The binder covers a helical surface of protein FAM92A1 on which leucines and aromatic side chains lie among lysines, arginines and glutamates. Every structure and effect described here is computed, with outcomes drawn from a modelled assessment of the interface and none confirmed by experiment.

The target sequence is: MFLQARDNQTRQIQETVSNVEKHFGELCQIYAGYVRKTARLRDKADLLVREVNAYADTETPNLKHGLKAFADELAKLQDYRHAEVERLEAKVVEPLKSYGAIVKVKREDLKVTLNARNRESKQMTQLEKTRQRNPSDRQIISQV

The starting design, a 93-residue minibinder with two helices, is: GDDDDDDDDDDDDDDDDDDSEKFIKEIEELIEDTEELIELLEKMLEMVKEEKADDGDDDDEADEVIELLEDHIEFLRDMIPILKRLKAALSAA

Predicted structure:
């Protein structure tokens, strides 16, 4: 029972580590896509603002006014979004970039734990073999 | 194609003269990119909420990430109506 509970615990720990690696691996892939698309969106929106402003200077007053108003609103939105992107990078990017190091530490902790349990399991098995060879020790144990 | 400055040169030879058509195409691309980014952020949000539920709801850092992701999604969703109004104005002109 003790060794069986240890084996179940070991399997649960290994499954937990594998699940953590899988979930954070998926997060890293999604984040890499996010970084790439955020940069593209920023570049395209900034370019659109510049081009619309330049074009508006060559148009009739009605179209010029409307184009300038929309370009100004888009530029202001991009400024606000830039601040939010920086905060998201600090709260999400930094943990994700360090994910590999965290996984390595958790795997190393798992190795240490499994080695210690393997040593204890061998000691318990050896103790049980000694008790089976010495019947007088069996009688003493059963009195207690 | 013909090149870097003008993505529309290889498709429509008369697009160089129609700046409204160029801006409409650029706005449509921005809307698509914004929608794709929202989908990516919604996937990230779902994964963070799943991890929080597994940890028993005592992770204040997960709560901060959830709020930040929700705020970012809201900003991107607010961008789409603005782009659609600009597209409609250019199409009506």

Each round is compared with the parent, the best design up to that point, and all mutations are in the binder.

Round 1 introduces S20R in the first helix and is predicted to stabilize the complex. The starting design cannot be placed reliably on the target, whereas R20 forms a hydrogen bond with target Y55 and a salt bridge with target E59. Arginine probably supplies reach and charge that serine lacks, and the variant becomes the parent.

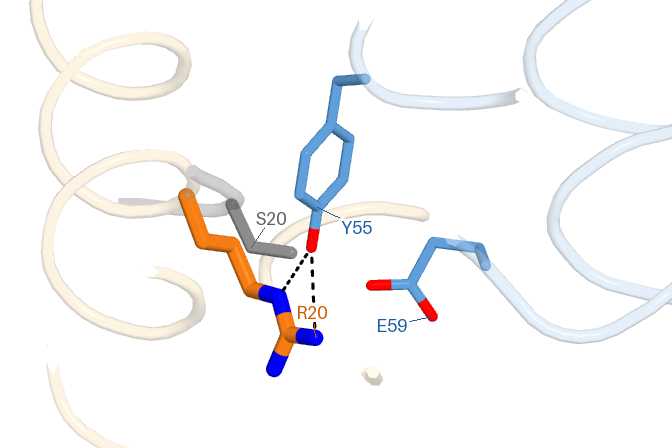
S20R is shown with target Y55 and E59, with the old side chain gray, the new one orange and target residues blue. Each close-up shows one of several predicted models, with close polar atoms joined by dashes; the description keeps to bonds found in a majority of the models.

Round 2 tests F23K in the same helix and ranks far lower. F23 rests against target L48, E51 and Y55, and with lysine the binding mode becomes uncertain. A charge seems poorly suited to this largely nonpolar patch.

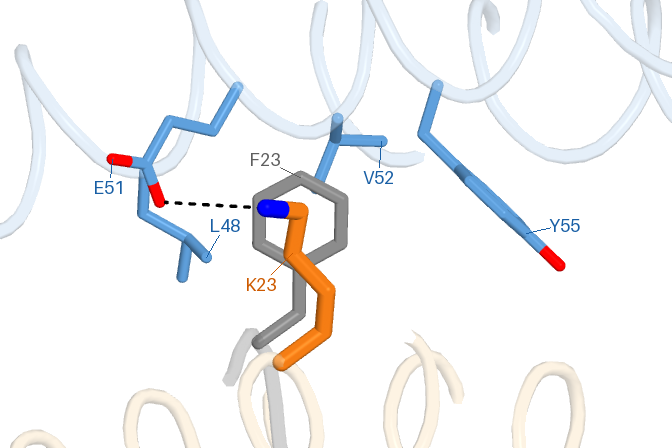
F23K is shown with target L48, E51, V52 and Y55.

In round 3, H72W in the second helix is expected to reduce affinity. Histidine lies against target V85 and L88, while the tryptophan variant has no dependable placement, perhaps because the larger ring does not fit.

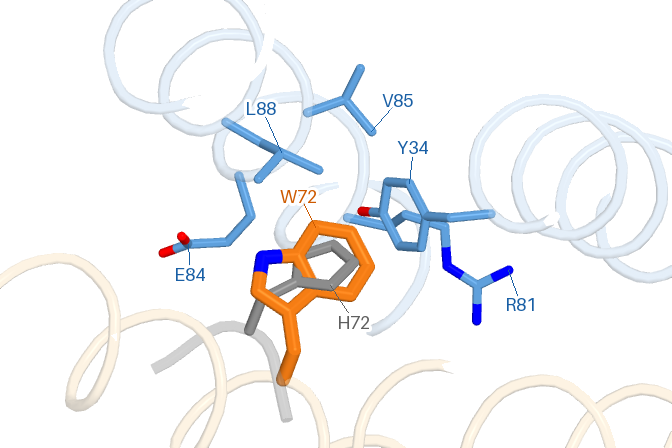
H72W appears among target Y34, R81, E84, V85 and L88.

Round 4, E64R in the second helix, is predicted to diminish binding sharply. E64 makes a salt bridge with target K91, and reversing its charge leaves the complex poorly defined. Repulsion between arginine and lysine is a likely cause.

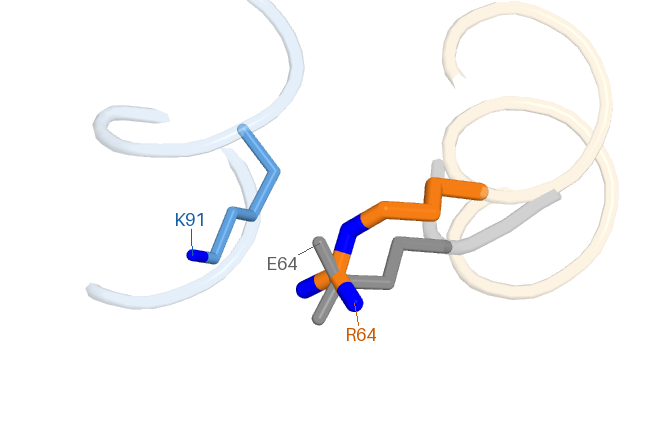
E64R is drawn beside target K91.

Round 5 places L40F in the first helix and is predicted to destabilize the complex severely. Leucine fits against target I30, G33 and K37, but no clear arrangement emerges with phenylalanine. The helices may approach too closely at the glycine to admit a rigid ring.

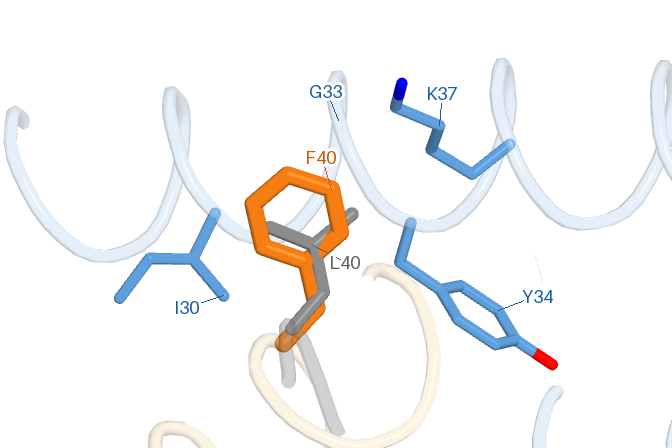
L40F is shown with target I30, G33, Y34 and K37.

In round 6, L86F near the end of the second helix is expected to enhance affinity. Both side chains touch target F70, and two aromatic rings may pack more fully. Elsewhere, binder E26 gains contact with target L48, while binder I27 and M79 part from target L48 and L41, respectively, and R20 loses its hydrogen bond to target Y55. L86F is carried forward.

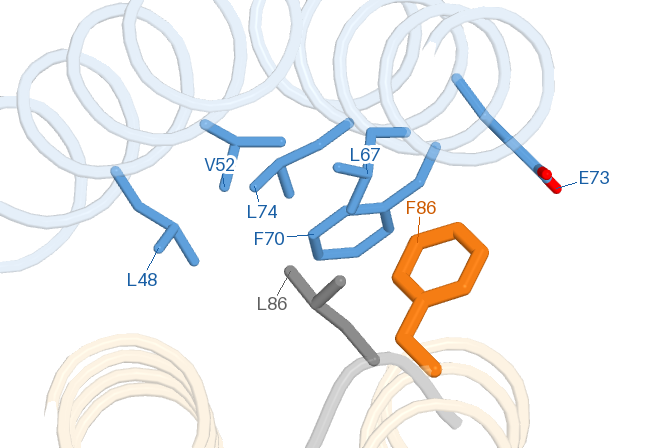
L86F appears with target residues including L67, F70, E73 and L74.

Round 7 brings I27F into the first helix and ranks far lower. Isoleucine also contacts target F70, yet a ring here leaves the binder without a reliable docking position. Crowding is plausible, since binder F86 already meets the same target residue.

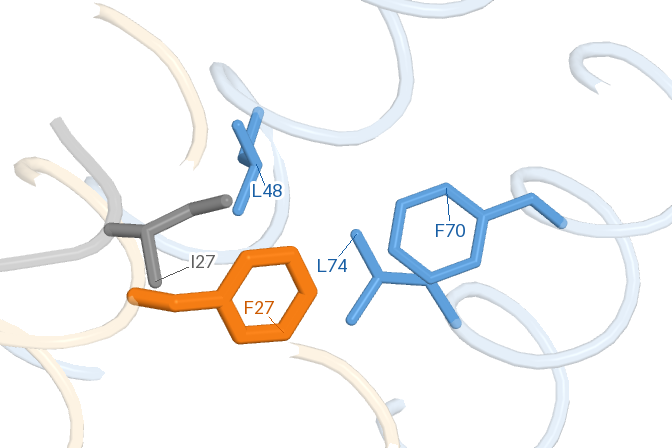
I27F is drawn with target L48, F70 and L74.

Round 8, F23V, is predicted to diminish binding. Phenylalanine spans target L48, E51, V52 and Y55, whereas valine only grazes L48 and V52. Binder I27 replaces E26 against target L48, and binder M44 reaches target Y34. Together with F23K, the result suggests that position 23 needs both size and nonpolar character.

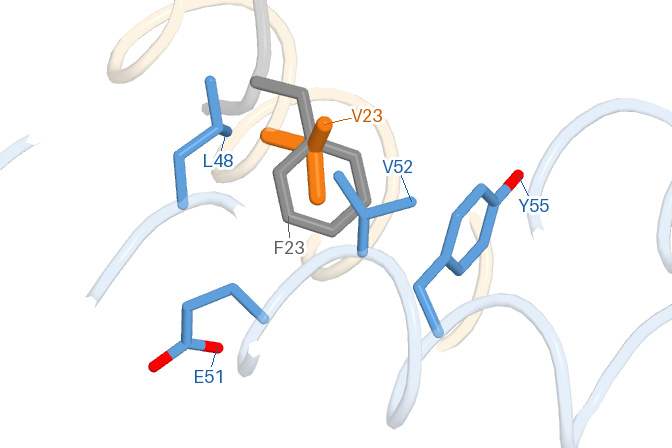
F23V is shown with target L48, E51, V52 and Y55.

In round 9, D19M early in the first helix is predicted to boost binding. Both residues lie against target Y55, so the contacts alone do not explain the gain, although methionine may suit an aromatic surface better than a carboxylate does. The mutation joins the parent.

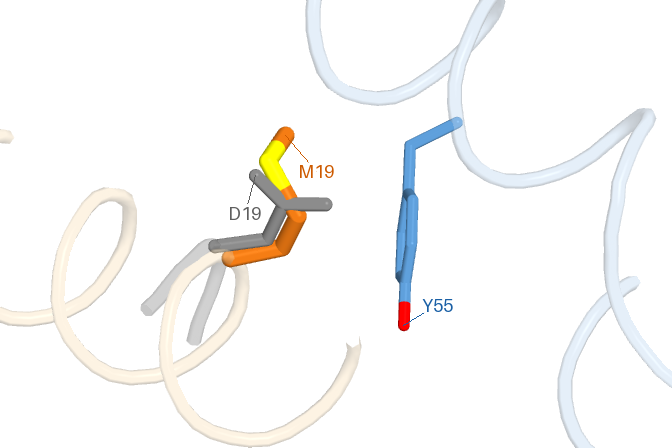
D19M is drawn beside target Y55.

Round 10 combines E26R and L37F in the first helix and is expected to reduce affinity greatly. R26 turns a like-charge approach to target E51 into a salt bridge and adds contact with target L47. However, binder L37 touches target Y34, K37, T38 and L41, of which F37 retains only Y34. Binder E29 also loses its salt bridge to target K44, and binder M44 leaves target Y31. Disrupted packing may outweigh the new charge pair, but neither mutation is tested alone.

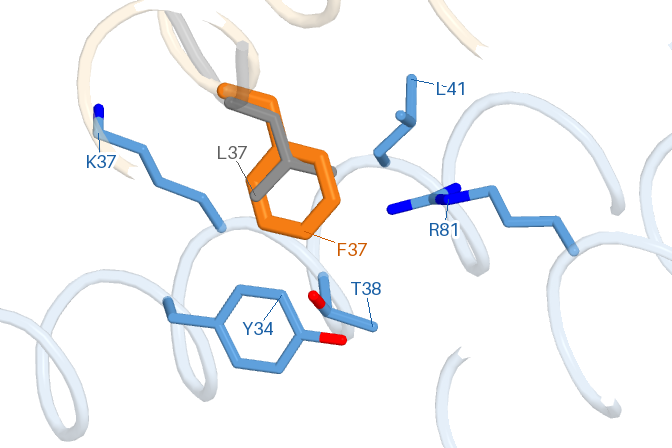
L37F is shown with target Y34, K37, T38, L41 and R81.

Round 11 pairs D71Q with M79E in the second helix and ranks higher. D71 only brushes target E84, whereas Q71 hydrogen bonds to target R87. Position 79 trades packing against target L77 for a salt bridge with target R81, and binder K43 gains contact with target I30. Either arginine interaction could contribute, and both mutations are kept.

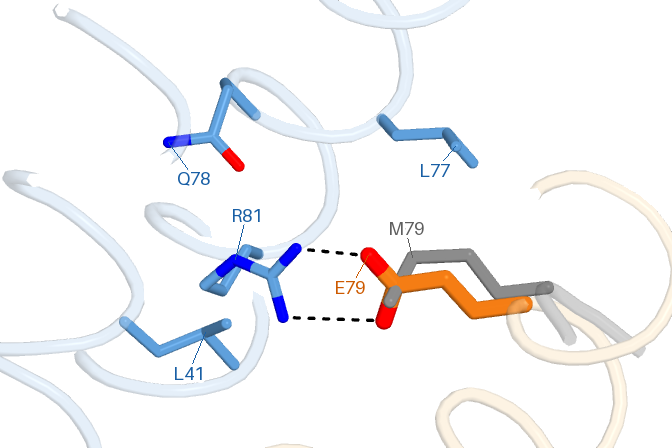
M79E appears with target L41, L77, Q78 and R81.

In round 12, D33Y and L37E in the first helix are predicted to destabilize the complex markedly. Y33 lies along target R40, L41 and K44 but gives up the aspartate's salt bridge to K44. E37 loses target L41 while gaining hydrogen bonds to target T38 and a salt bridge with target R81. Farther along, binder E51 hydrogen bonds to target H23, and binder K43 leaves target I30. The new bonds may not repay the cost of burying a charge and losing the K44 pairing, though the two effects cannot be separated.

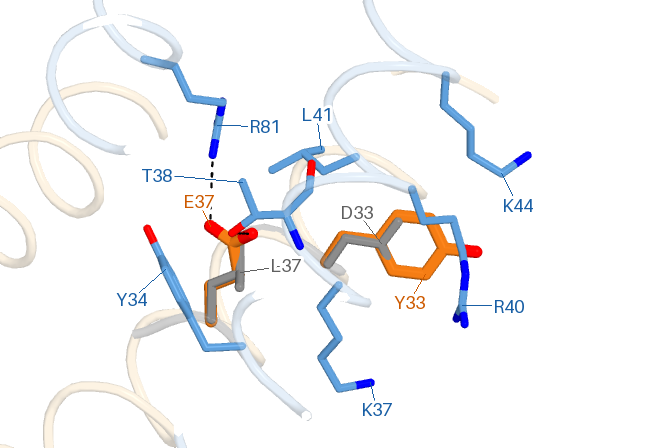
D33Y and L37E are shown with target Y34, K37, T38, R40, L41, K44 and R81.

Round 13, E36R in the first helix, ranks far lower. The glutamate forms a salt bridge with target K37, and the arginine variant cannot be positioned with confidence. As at position 64, a positive charge facing a lysine is probably repelled.

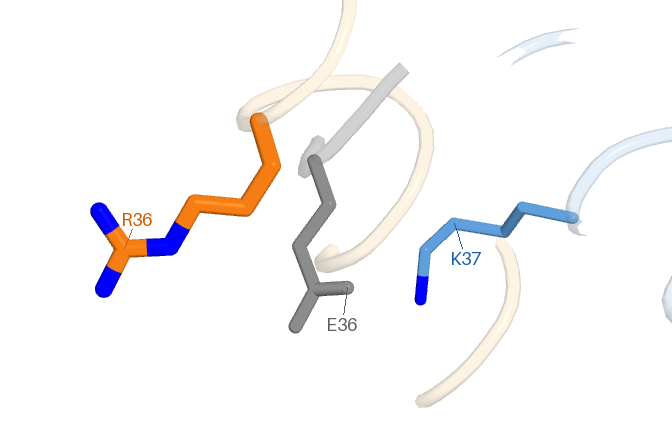
E36R is drawn beside target K37.

Round 14 tests E26M and leaves predicted affinity essentially unchanged. Methionine keeps contact with target L48, adds target L47 and removes the like charge near target E51. These apparent gains bring no clear benefit, and the parent retains E26.

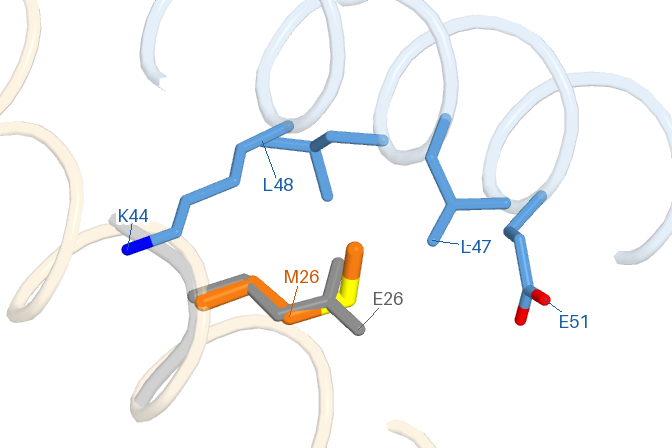
E26M appears with target K44, L47, L48 and E51.

In round 15, L30V in the first helix is expected to reduce affinity. Leucine reaches target L41, K44 and A45, while valine reaches only L41. The shorter side chain likely leaves this site underfilled.

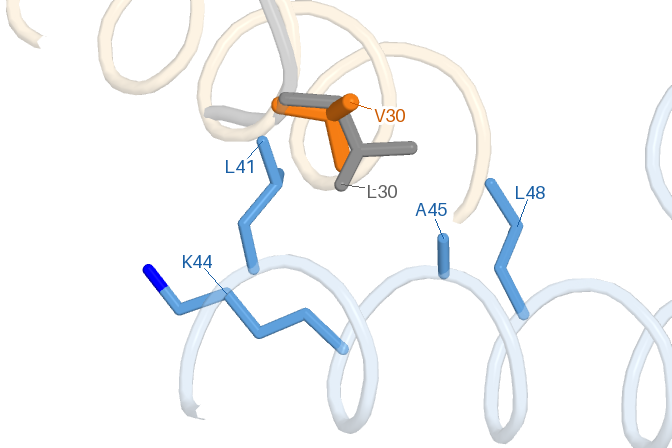
L30V is shown with target L41, K44, A45 and L48.

Round 16 puts D7F in the acidic N-terminal loop and ranks about level with the parent. Neither residue makes lasting contact with the target, which fits the neutral result, and the mutation is not kept.

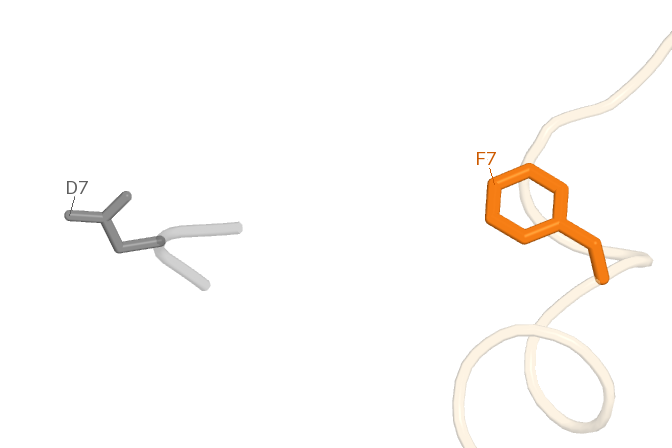
D7F is shown with the old binder superimposed on the new pose and no target residue near enough to draw.

In round 17, E51M late in the first helix has little effect on the predicted stability of the complex. Methionine preserves the contact with target Y99 and adds target L27, while binder H72 gains target L88. The extra packing, perhaps too peripheral to matter, leaves the parent in place.

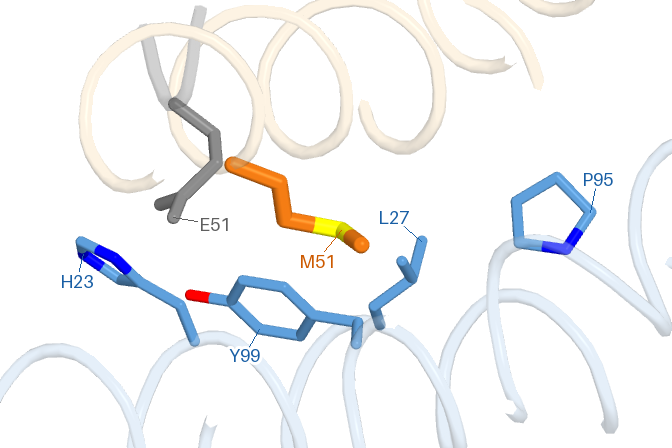
Binder E51M is drawn with target H23, L27, P95 and Y99.

The best design carries D19M, S20R, D71Q, M79E and L86F. It ranks far higher than the start and has a confidently predicted interface.

Its sequence is: GDDDDDDDDDDDDDDDDDMREKFIKEIEELIEDTEELIELLEKMLEMVKEEKADDGDDDDEADEVIELLEQHIEFLRDEIPILKRFKAALSAA

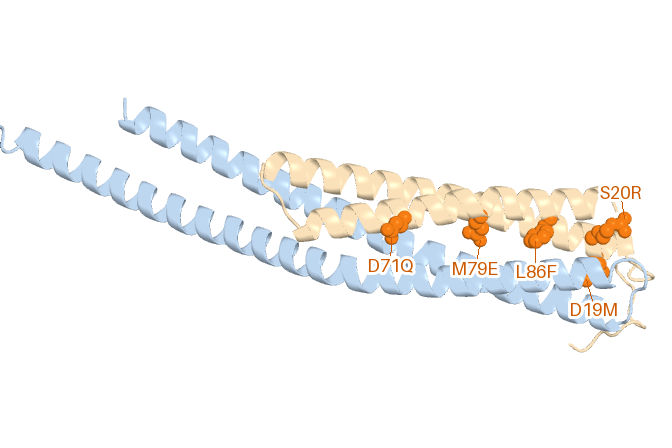
The whole complex is shown with the target pale blue, the binder pale orange and the side chains that differ from the start as orange spheres.

Against this target, the predictions favor two helices with a closely fitted nonpolar face. Binder position 23 prefers a large hydrophobic side chain over target L48, V52 and Y55, and position 30 prefers leucine to valine. Methionine at 19 and phenylalanine at 86 suit target Y55 and F70, respectively. Positions 27 and 40 favor their aliphatic residues over phenylalanine, and 72 favors histidine over tryptophan. Leucine also appears preferable at 37, although that evidence comes only from paired mutations.

Around this core, the predictions favor acidic residues opposite the target's lysines: binder E36 at K37, E64 at K91 and, less directly supported, E29 and D33 at K44. Binder Q71 and E79 are favored jointly, facing target R87 and R81. Arginine at 20 helps establish a defined pose, although its early contacts are not evident in the best design. The changes to avoid are reversing charges opposite the lysines, shrinking or charging the core, and adding bulk where the fit already seems close, while the hydrophobic replacements tried at 7, 26 and 51 offer no clear predicted gain.